Editing an antibody Fv against ribosomal protein uS15

The surface this antibody covers is mostly helical, with a small hydrophobic patch bordered by polar and charged side chains and a short loop. It belongs to uS15, a protein of the small ribosomal subunit of Leptospira borgpetersenii serovar Hardjo-bovis. Every structure and binding outcome here is a computed prediction, not a measurement.

Target sequence: MIAAEQKKQIISNFARKAGDTGSTEVQIALIDARIKELNEHFKSHKKDFHSKTGLLRLVGKRKKLLDYLKRTELDRYKKLIETLGLRK

Starting Fv: VH: EVQLVESGGGLVQPGGSLRLSCAASGFTLSSLYMNWVRQAPGKGLEWVGQIIRIYKYYTTHYAESVKGRFTISRDDSKNSLYLQMNSLKTEDTAVYYCARINLFRSEMFYWGQGTTVTVSS VL: DIVMTQTPLSLSVTPGQPASISCKSSQSLLYSDGSNSLNWVLQKPGQSPQRLIYEASNRDSGVPDRFSGSGSGTDFTLKISRVEAEDVGVYYCMQQLIRLTFGQGTKLEIK

Here is the predicted structure of the unmutated complex.
Amino acid sequence: MIAAEQKKQIISNFARKAGDTGSTEVQIALIDARIKELNEHFKSHKKDFHSKTGLLRLVGKRKKLLDYLKRTELDRYKKLIETLGLRK
Amino acid sequence: EVQLVESGGGLVQPGGSLRLSCAASGFTLSSLYMNWVRQAPGKGLEWVGQIIRIYKYYTTHYAESVKGRFTISRDDSKNSLYLQMNSLKTEDTAVYYCARINLFRSEMFYWGQGTTVTVSS
Amino acid sequence: DIVMTQTPLSLSVTPGQPASISCKSSQSLLYSDGSNSLNWVLQKPGQSPQRLIYEASNRDSGVPDRFSGSGSGTDFTLKISRVEAEDVGVYYCMQQLIRLTFGQGTKLEIK
Repeated sequence: MIAAEQKKQIISNFARKAGDTGSTEVQIALIDARIKELNEHFKSHKKDFHSKTGLLRLVGKRKKLLDYLKRTELDRYKKLIETLGLRK
Repeated sequence: EVQLVESGGGLVQPGGSLRLSCAASGFTLSSLYMNWVRQAPGKGLEWVGQIIRIYKYYTTHYAESVKGRFTISRDDSKNSLYLQMNSLKTEDTAVYYCARINLFRSEMFYWGQGTTVTVSS
Repeated sequence: DIVMTQTPLSLSVTPGQPASISCKSSQSLLYSDGSNSLNWVLQKPGQSPQRLIYEASNRDSGVPDRFSGSGSGTDFTLKISRVEAEDVGVYYCMQQLIRLTFGQGTKLEIK
């Protein structure tokens, strides 16, 4: 679970200027942090099928937002995937 | 108010190891990016690498000249950044700066005063 | 890596006269929002680097208005309208699009 203060830090780090592009990057960063947390959870709790359904939904949402960003803002997409460690 | 102070520099023989520290004060290391930049004697600035924190996870990137030999880490509870340097070469001789330079958004640009590393026989 | 090339590498200027430094990148630094990921940095003798210009044309806080930046894409210029003694040092352009790379530096001296 990501604490409210840590969510605020992510938001402030990825909110560039006014506009939806900062909002897209903020959403992707928050989803990515949640995915990483759930992946760590599964290393020690392999039988939590409810959380696994949630993980698959988050992975799908991250992909949709990344595909949108890649199509519309390629330079920002490249920087974001490097920052998040998602490159290849 | 905001300060970055490097330490741990010194003289080391080629093939040796050295660990640099960077202590932050006047702010909590909540910054997304922290960087190491070096400057060889009489030369220009050269980026060494970065460490990126998102929540509790870290991603690192390195200049090709140091990849595999240098490791960047941070200890946010101690408000500190580290550079572990292994298999040092004479061309690693430089002043090493830690820097708060956020590549994702424009922020205040902060540098330390530098710490000197000399690699020679 | 994005290569940054500065010209000239050395510049000797009479006080009160203008100075101009050119920086060229191997790839466009232009974002889709119209901003450029190009900074100008000054390292005065014996000091740590300090930023003068960000996003190609915006002066950092406390930077005198005699400093101006211009350009877009791959070609950028720093101008000093009237050079003063305190402007002595080495000027670097630095790209901030992917990781960091610096130009070779331009040493500004007073004639």

Numbering is sequential along each chain. Antibody residues are marked heavy or light, and all others are the target's. At the start, heavy I54 and heavy F104 cover the patch around target F14, L80 and L84, while the light chain meets R16, K79 and E82. Each trial edits the best design so far, called the parent sequence, which changes only when a variant improves on it.

Trial 1. Heavy Y33F removes the hydroxyl from a CDR-H1 tyrosine that rests against target T83 and hydrogen-bonds to it. Versus the parent sequence, the variant is predicted to bind slightly better, and the edit is kept. The ring still meets T83 and now touches N13, whose backbone gains a hydrogen bond from heavy N102. Packing apparently matters more here than the hydroxyl.

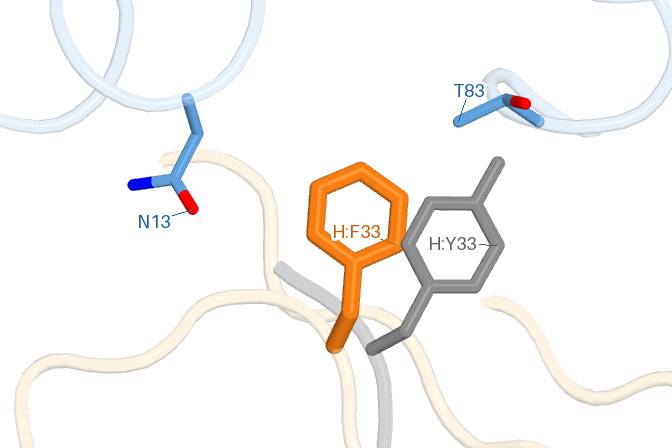
Heavy Y33F, with the old side chain in gray, the new one in orange, and target N13 and T83 in blue. Dashes in these pictures mark polar contacts in a single prediction; a bond that most other predictions lack is treated as absent in the text.

Trial 2. Light I98L changes the branching of a CDR-L3 side chain lying against target K78. The variant is modelled to be about as good a binder as the parent sequence, which stays. Leucine touches E82 instead, plausibly trading one modest contact for another.

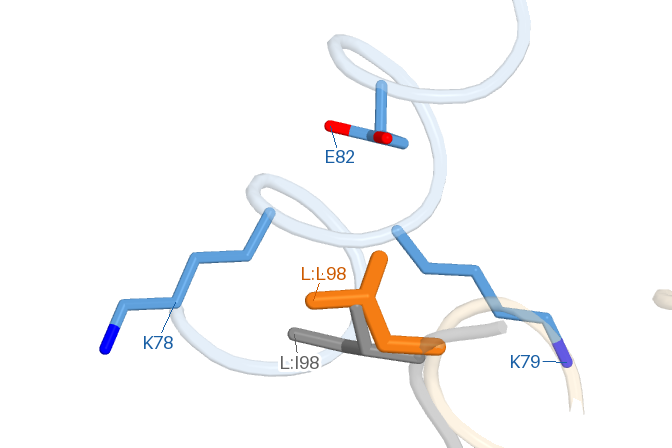
Light I98L beside target K78, K79 and E82.

Trial 3. Heavy I52M lengthens a CDR-H2 residue in contact with target T83. In this variant, the predicted interaction is weakened. Methionine leaves T83 for N13 and F14, suggesting that the compact, branched isoleucine fits this space better than a flexible chain.

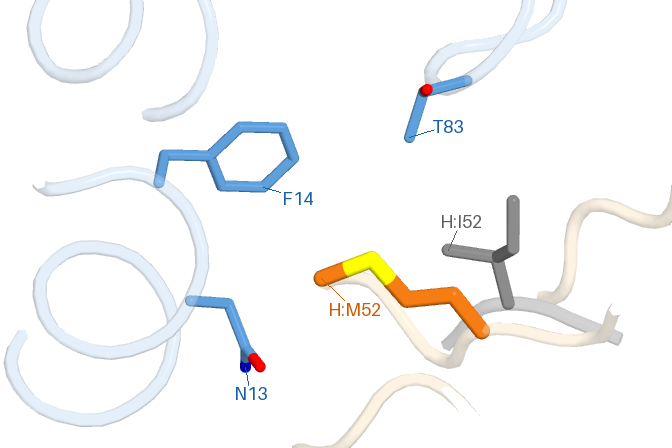
Heavy I52M with target N13, F14 and T83.

Trial 4. Heavy R53K/Y57D/L103I alters CDR-H2 and CDR-H3. The arginine has no lasting target contact, the tyrosine lies against K36 and E37 and bonds to the K36 backbone, and the leucine's backbone bonds to K79. With these edits, the Fv is expected to bind about as tightly, so none is kept. Lysine stays free, aspartate touches K36, and isoleucine adds packing to the K79 bond. New hydrogen bonds from heavy S31 may offset contacts lost by heavy Y55.

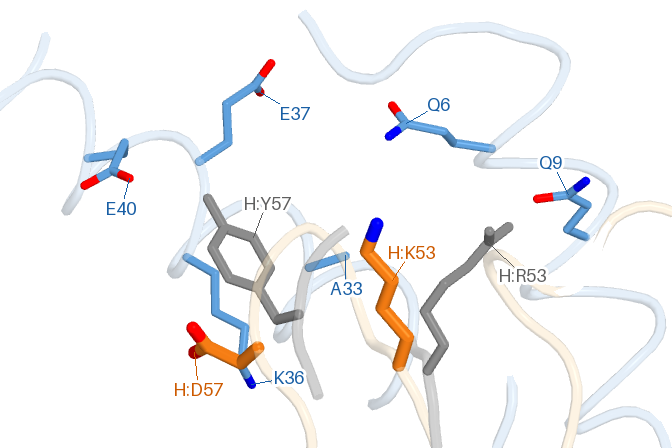
Heavy R53K/Y57D with target Q9, K36, E37 and E40.

Trial 5. Heavy R105N shortens a CDR-H3 arginine that touches target S12 and A15 and hydrogen-bonds to the S12 backbone. Versus the parent sequence, it is predicted to bind better and is carried forward. Asparagine bonds to the backbones of both S12 and A15 and leans on R16. A short, neutral amide probably suits this exposed backbone, and it avoids placing positive charge near R16 and K17.

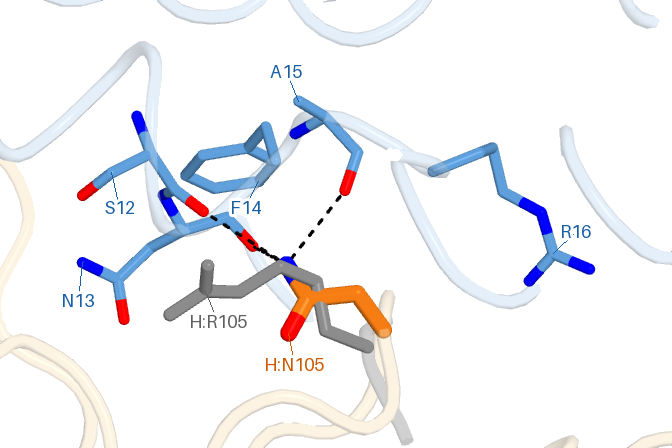
Heavy R105N alongside target S12, A15 and R16.

Trial 6. Heavy Y55L replaces a CDR-H2 tyrosine that contacts target I2 and Q6 and hydrogen-bonds to E37. The variant is computed to be about as good a binder as the parent sequence, so tyrosine stays. Leucine gives up E37 but reaches I10 and A33, and this hydrophobic packing may compensate.

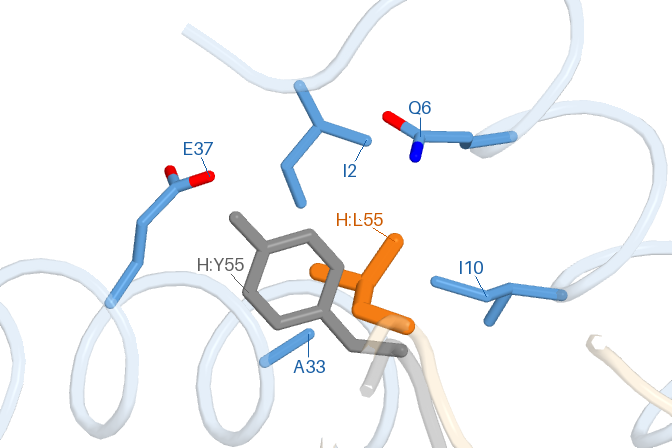
Heavy Y55L among target I2, Q6, I10, A33 and E37.

Trial 7. Heavy I52E/N105V comes with light S28Q. The isoleucine touches target T83, the asparagine bonds to the S12 and A15 backbones, and the CDR-L1 serine only grazes D75. In this variant, the predicted interaction is greatly weakened. The complex cannot be modelled reliably, so new contacts are unknown. Burying a charge and losing the amide are both plausible causes.

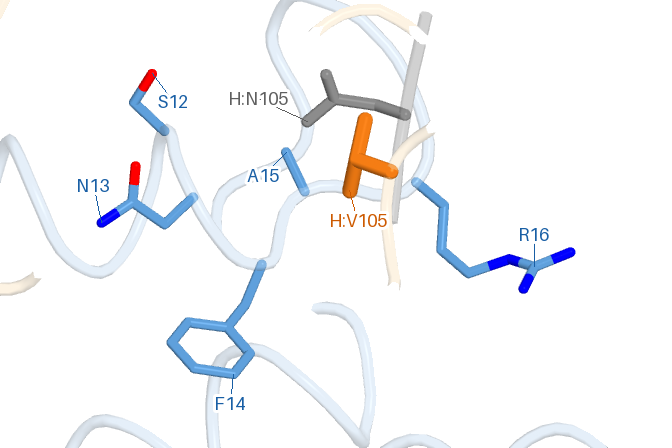
Heavy N105V with target S12, A15 and R16.

Trial 8. Light R99S removes a CDR-L3 arginine that lies along target E82 and forms a salt bridge with it. With this edit, the Fv is expected to bind less tightly. Serine makes no stable target contact, probably because it lacks both the reach and the charge to engage E82.

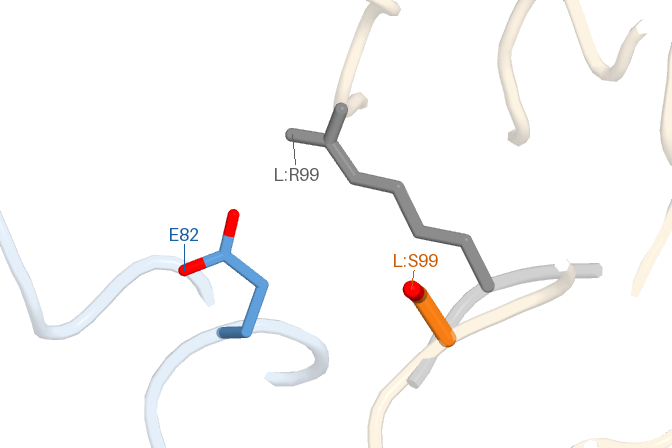
Light R99S and target E82.

Trial 9. Light S35D puts an acid in place of a CDR-L1 serine hydrogen-bonded to target R16. Versus the parent sequence, it is predicted to bind about equally well and is set aside. Aspartate forms a salt bridge with K17 but loses the R16 bond, which looks like an even exchange.

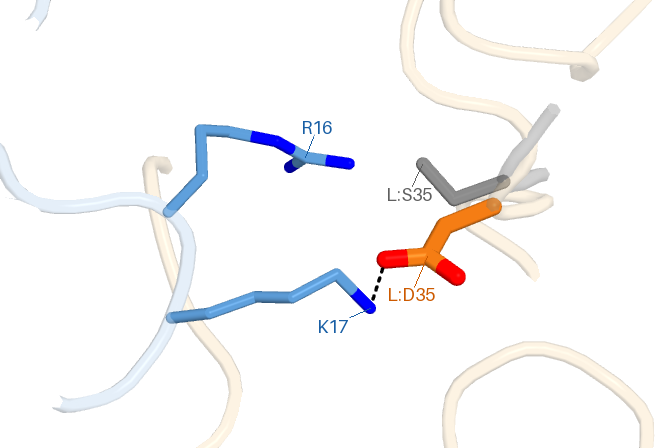
Light S35D near target R16 and K17.

Trial 10. Heavy Y57Q/N102T is combined with light R99F. The tyrosine bonds to the target's K36 backbone, the CDR-H3 asparagine bonds to N13, and the arginine pairs with E82. The variant is modelled to be a far worse binder than the parent sequence. Glutamine and phenylalanine still touch K36 and E82, respectively, while threonine hardly reaches N13. Each position loses its polar bonding, so the cost may be shared.

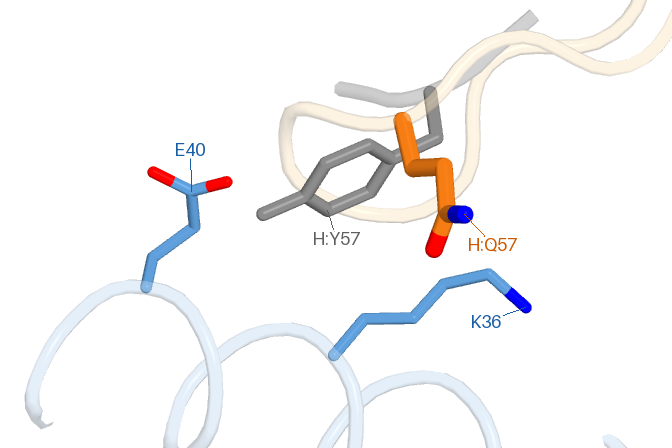
Heavy Y57Q beside target K36 and E40.

Trial 11. Light Q27H/D33Y changes a CDR-L1 glutamine that skims target D75 and an aspartate salt-bridged to R16. In this variant, the computed interaction is roughly preserved, and neither edit is kept. Histidine hydrogen-bonds to D75, while tyrosine bonds to R16 and lies against R16 and K17. These gains may balance the lost salt bridge and lost bonds to E73 and K79.

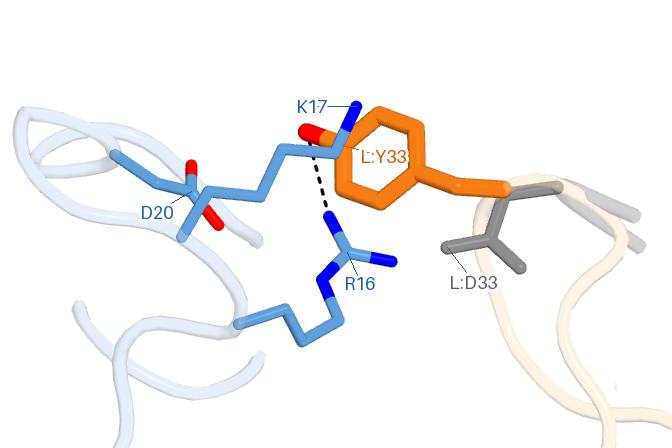
Light D33Y with target R16, K17 and D20.

Trial 12. Heavy N105R/F109N is joined by light D33S. The asparagine holds the target's S12 and A15 backbones, the CDR-H3 phenylalanine has no regular target contact, and the aspartate pairs with R16. With these edits, the Fv is expected to bind less tightly. Arginine only brushes the target, heavy N109 stays unengaged, and serine hydrogen-bonds to R16. Undoing trial 5 probably contributes, though its effect is not isolated.

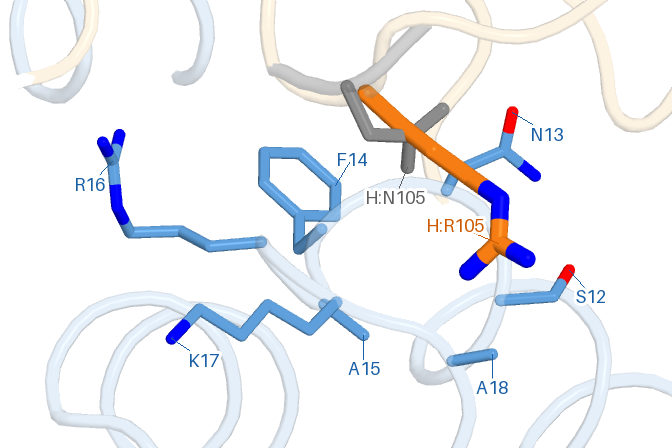
Heavy N105R by the target stretch from S12 to A18.

Trial 13. Heavy F33H/L103P/N105R replaces the ring on target N13 and T83, the leucine whose backbone bonds to K79, and the amide at S12 and A15. Versus the parent sequence, the variant is predicted to bind far worse. No dependable bound arrangement emerges, so contacts cannot say which edit is responsible.

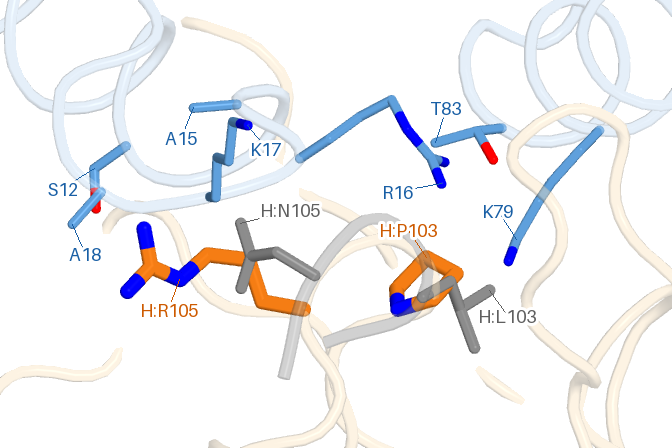
Heavy L103P/N105R with target S12, A15, R16 and K79.

Trial 14. Heavy L103P is paired with light L97Y in CDR-L3. Both leucines bond to target K79 through their backbones, and the light one also touches D75. The variant is modelled to be a slightly better binder than the parent sequence, and both edits are kept. The K79 bonds survive, and tyrosine adds a hydrogen bond to D75. That bond may help, as may proline's stiffening of CDR-H3, but the two cannot be separated.

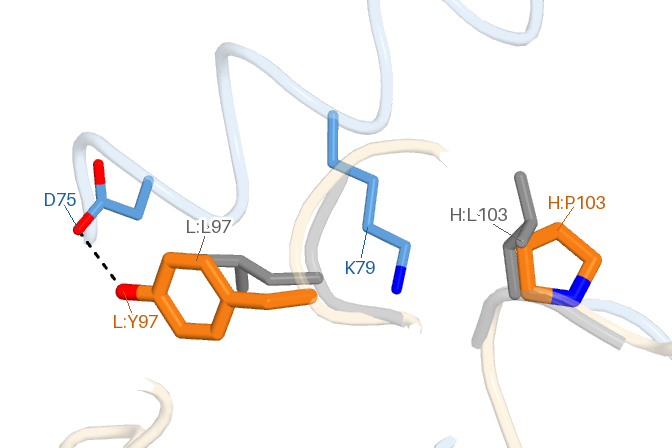
Light L97Y and heavy L103P with target D75 and K79.

Trial 15. Heavy T59W accompanies light D33Y. The CDR-H2 threonine sits just at the edge of target E82 to G85, and the aspartate pairs with R16. In this variant, the predicted interaction is greatly weakened. Tryptophan meets K36 and L84 and bonds to the L84 backbone, tyrosine merely rests on R16, and heavy L32 and heavy F33 lose contacts. Since trial 11 tolerates light D33Y, albeit with a different partner, the bulky tryptophan is the likelier cause.

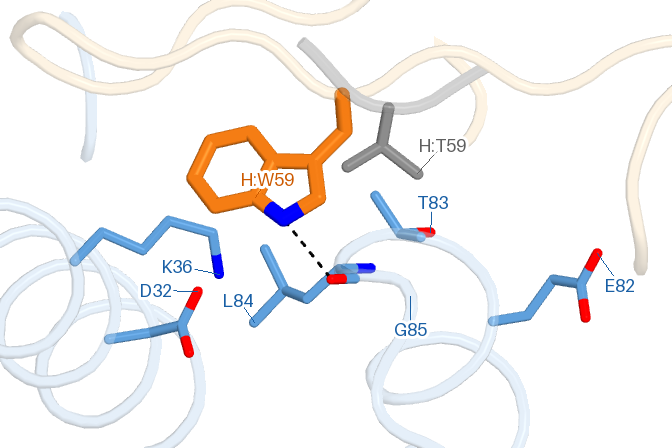
Heavy T59W near target K36, L84 and G85.

Trial 16. Heavy S30K/N105R comes with light Y97G. The CDR-H1 serine grazes target Q9, the asparagine bonds to the S12, N13 and A15 backbones, and the tyrosine engages D75 and K79. With these edits, the Fv is expected to bind less tightly. Lysine's backbone bonds to Q9, but arginine keeps only the S12 bond and glycine loses hold of the target. The losses probably outweigh the gain.

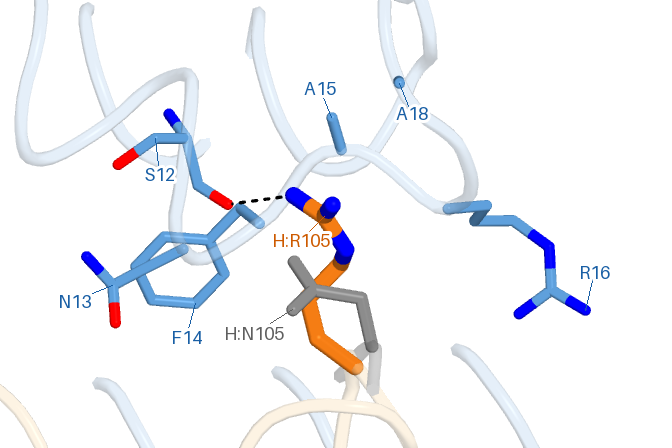
Heavy N105R with target S12, N13, A15 and R16.

Trial 17. Heavy N102H replaces the asparagine that hydrogen-bonds to both the backbone and side chain of target N13. Versus the parent sequence, it is predicted to bind far worse. Histidine keeps the backbone bond but not the other, and heavy F33 loses F14 and T83. The site may need asparagine's size and shape, with a ring disturbing the neighbouring packing.

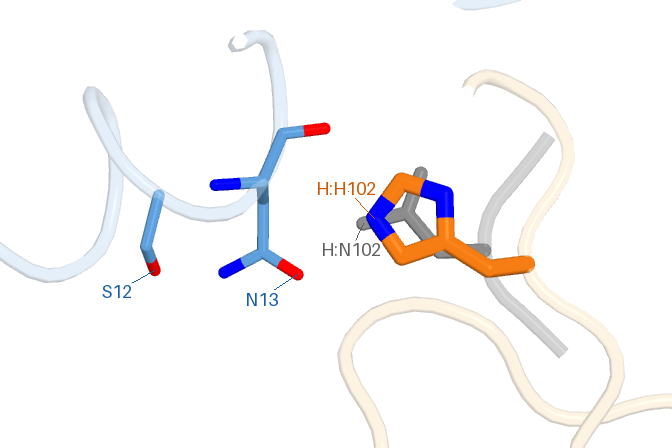
Heavy N102H beside target S12 and N13.

Trial 18. Heavy L32H/R53K is combined with light I98L. The CDR-H1 leucine covers target I10, N13 and F14, the arginine now bonds to Q9, and the isoleucine scarcely meets E82. The variant is modelled to be a better binder than the parent sequence, and all its edits are kept. Light L98 settles against K78 and K79, and heavy S31 gains bonds to Q9 and N13. Yet histidine only brushes N13, lysine has no firm contact, and heavy N102 loses its bond to the N13 side chain. The contacts do not fully explain the gain or single out an edit.

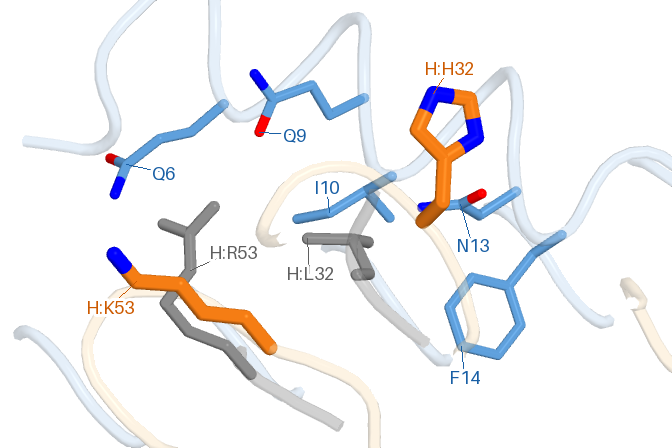
Heavy L32H/R53K with target Q9, I10, N13 and F14.

The best design overall carries heavy L32H/Y33F/R53K/L103P/R105N and light L97Y/I98L, and it is predicted to bind far better than the starting Fv.

Final Fv: VH: EVQLVESGGGLVQPGGSLRLSCAASGFTLSSHFMNWVRQAPGKGLEWVGQIIKIYKYYTTHYAESVKGRFTISRDDSKNSLYLQMNSLKTEDTAVYYCARINPFNSEMFYWGQGTTVTVSS VL: DIVMTQTPLSLSVTPGQPASISCKSSQSLLYSDGSNSLNWVLQKPGQSPQRLIYEASNRDSGVPDRFSGSGSGTDFTLKISRVEAEDVGVYYCMQQYLRLTFGQGTKLEIK

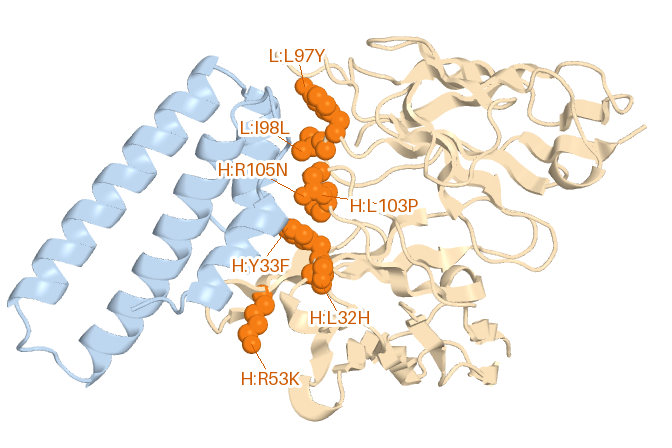
The final complex, with the target in pale blue, the Fv in pale orange and the changed side chains as orange spheres.

The predictions favor a hydrophobic centre, with heavy F33, heavy I54 and heavy F104 covering target F14, L80, T83 and L84, although the last two antibody positions are untested. Beside it, they favor a compact isoleucine at heavy 52 and small amides at heavy 102 and 105, which bond to the target backbone from S12 to A15. At the charged border, they favor light R99 paired with E82 and backbone bonds to K79, with weaker support for light Y97 at D75.

There appears to be more freedom at heavy 55 and light 35, where one contact can replace another. The edits to avoid, as modelled, are methionine at heavy 52, histidine at heavy 102, arginine at heavy 105, removal of the positive charge at light 99 and, probably, a bulky ring at heavy 59.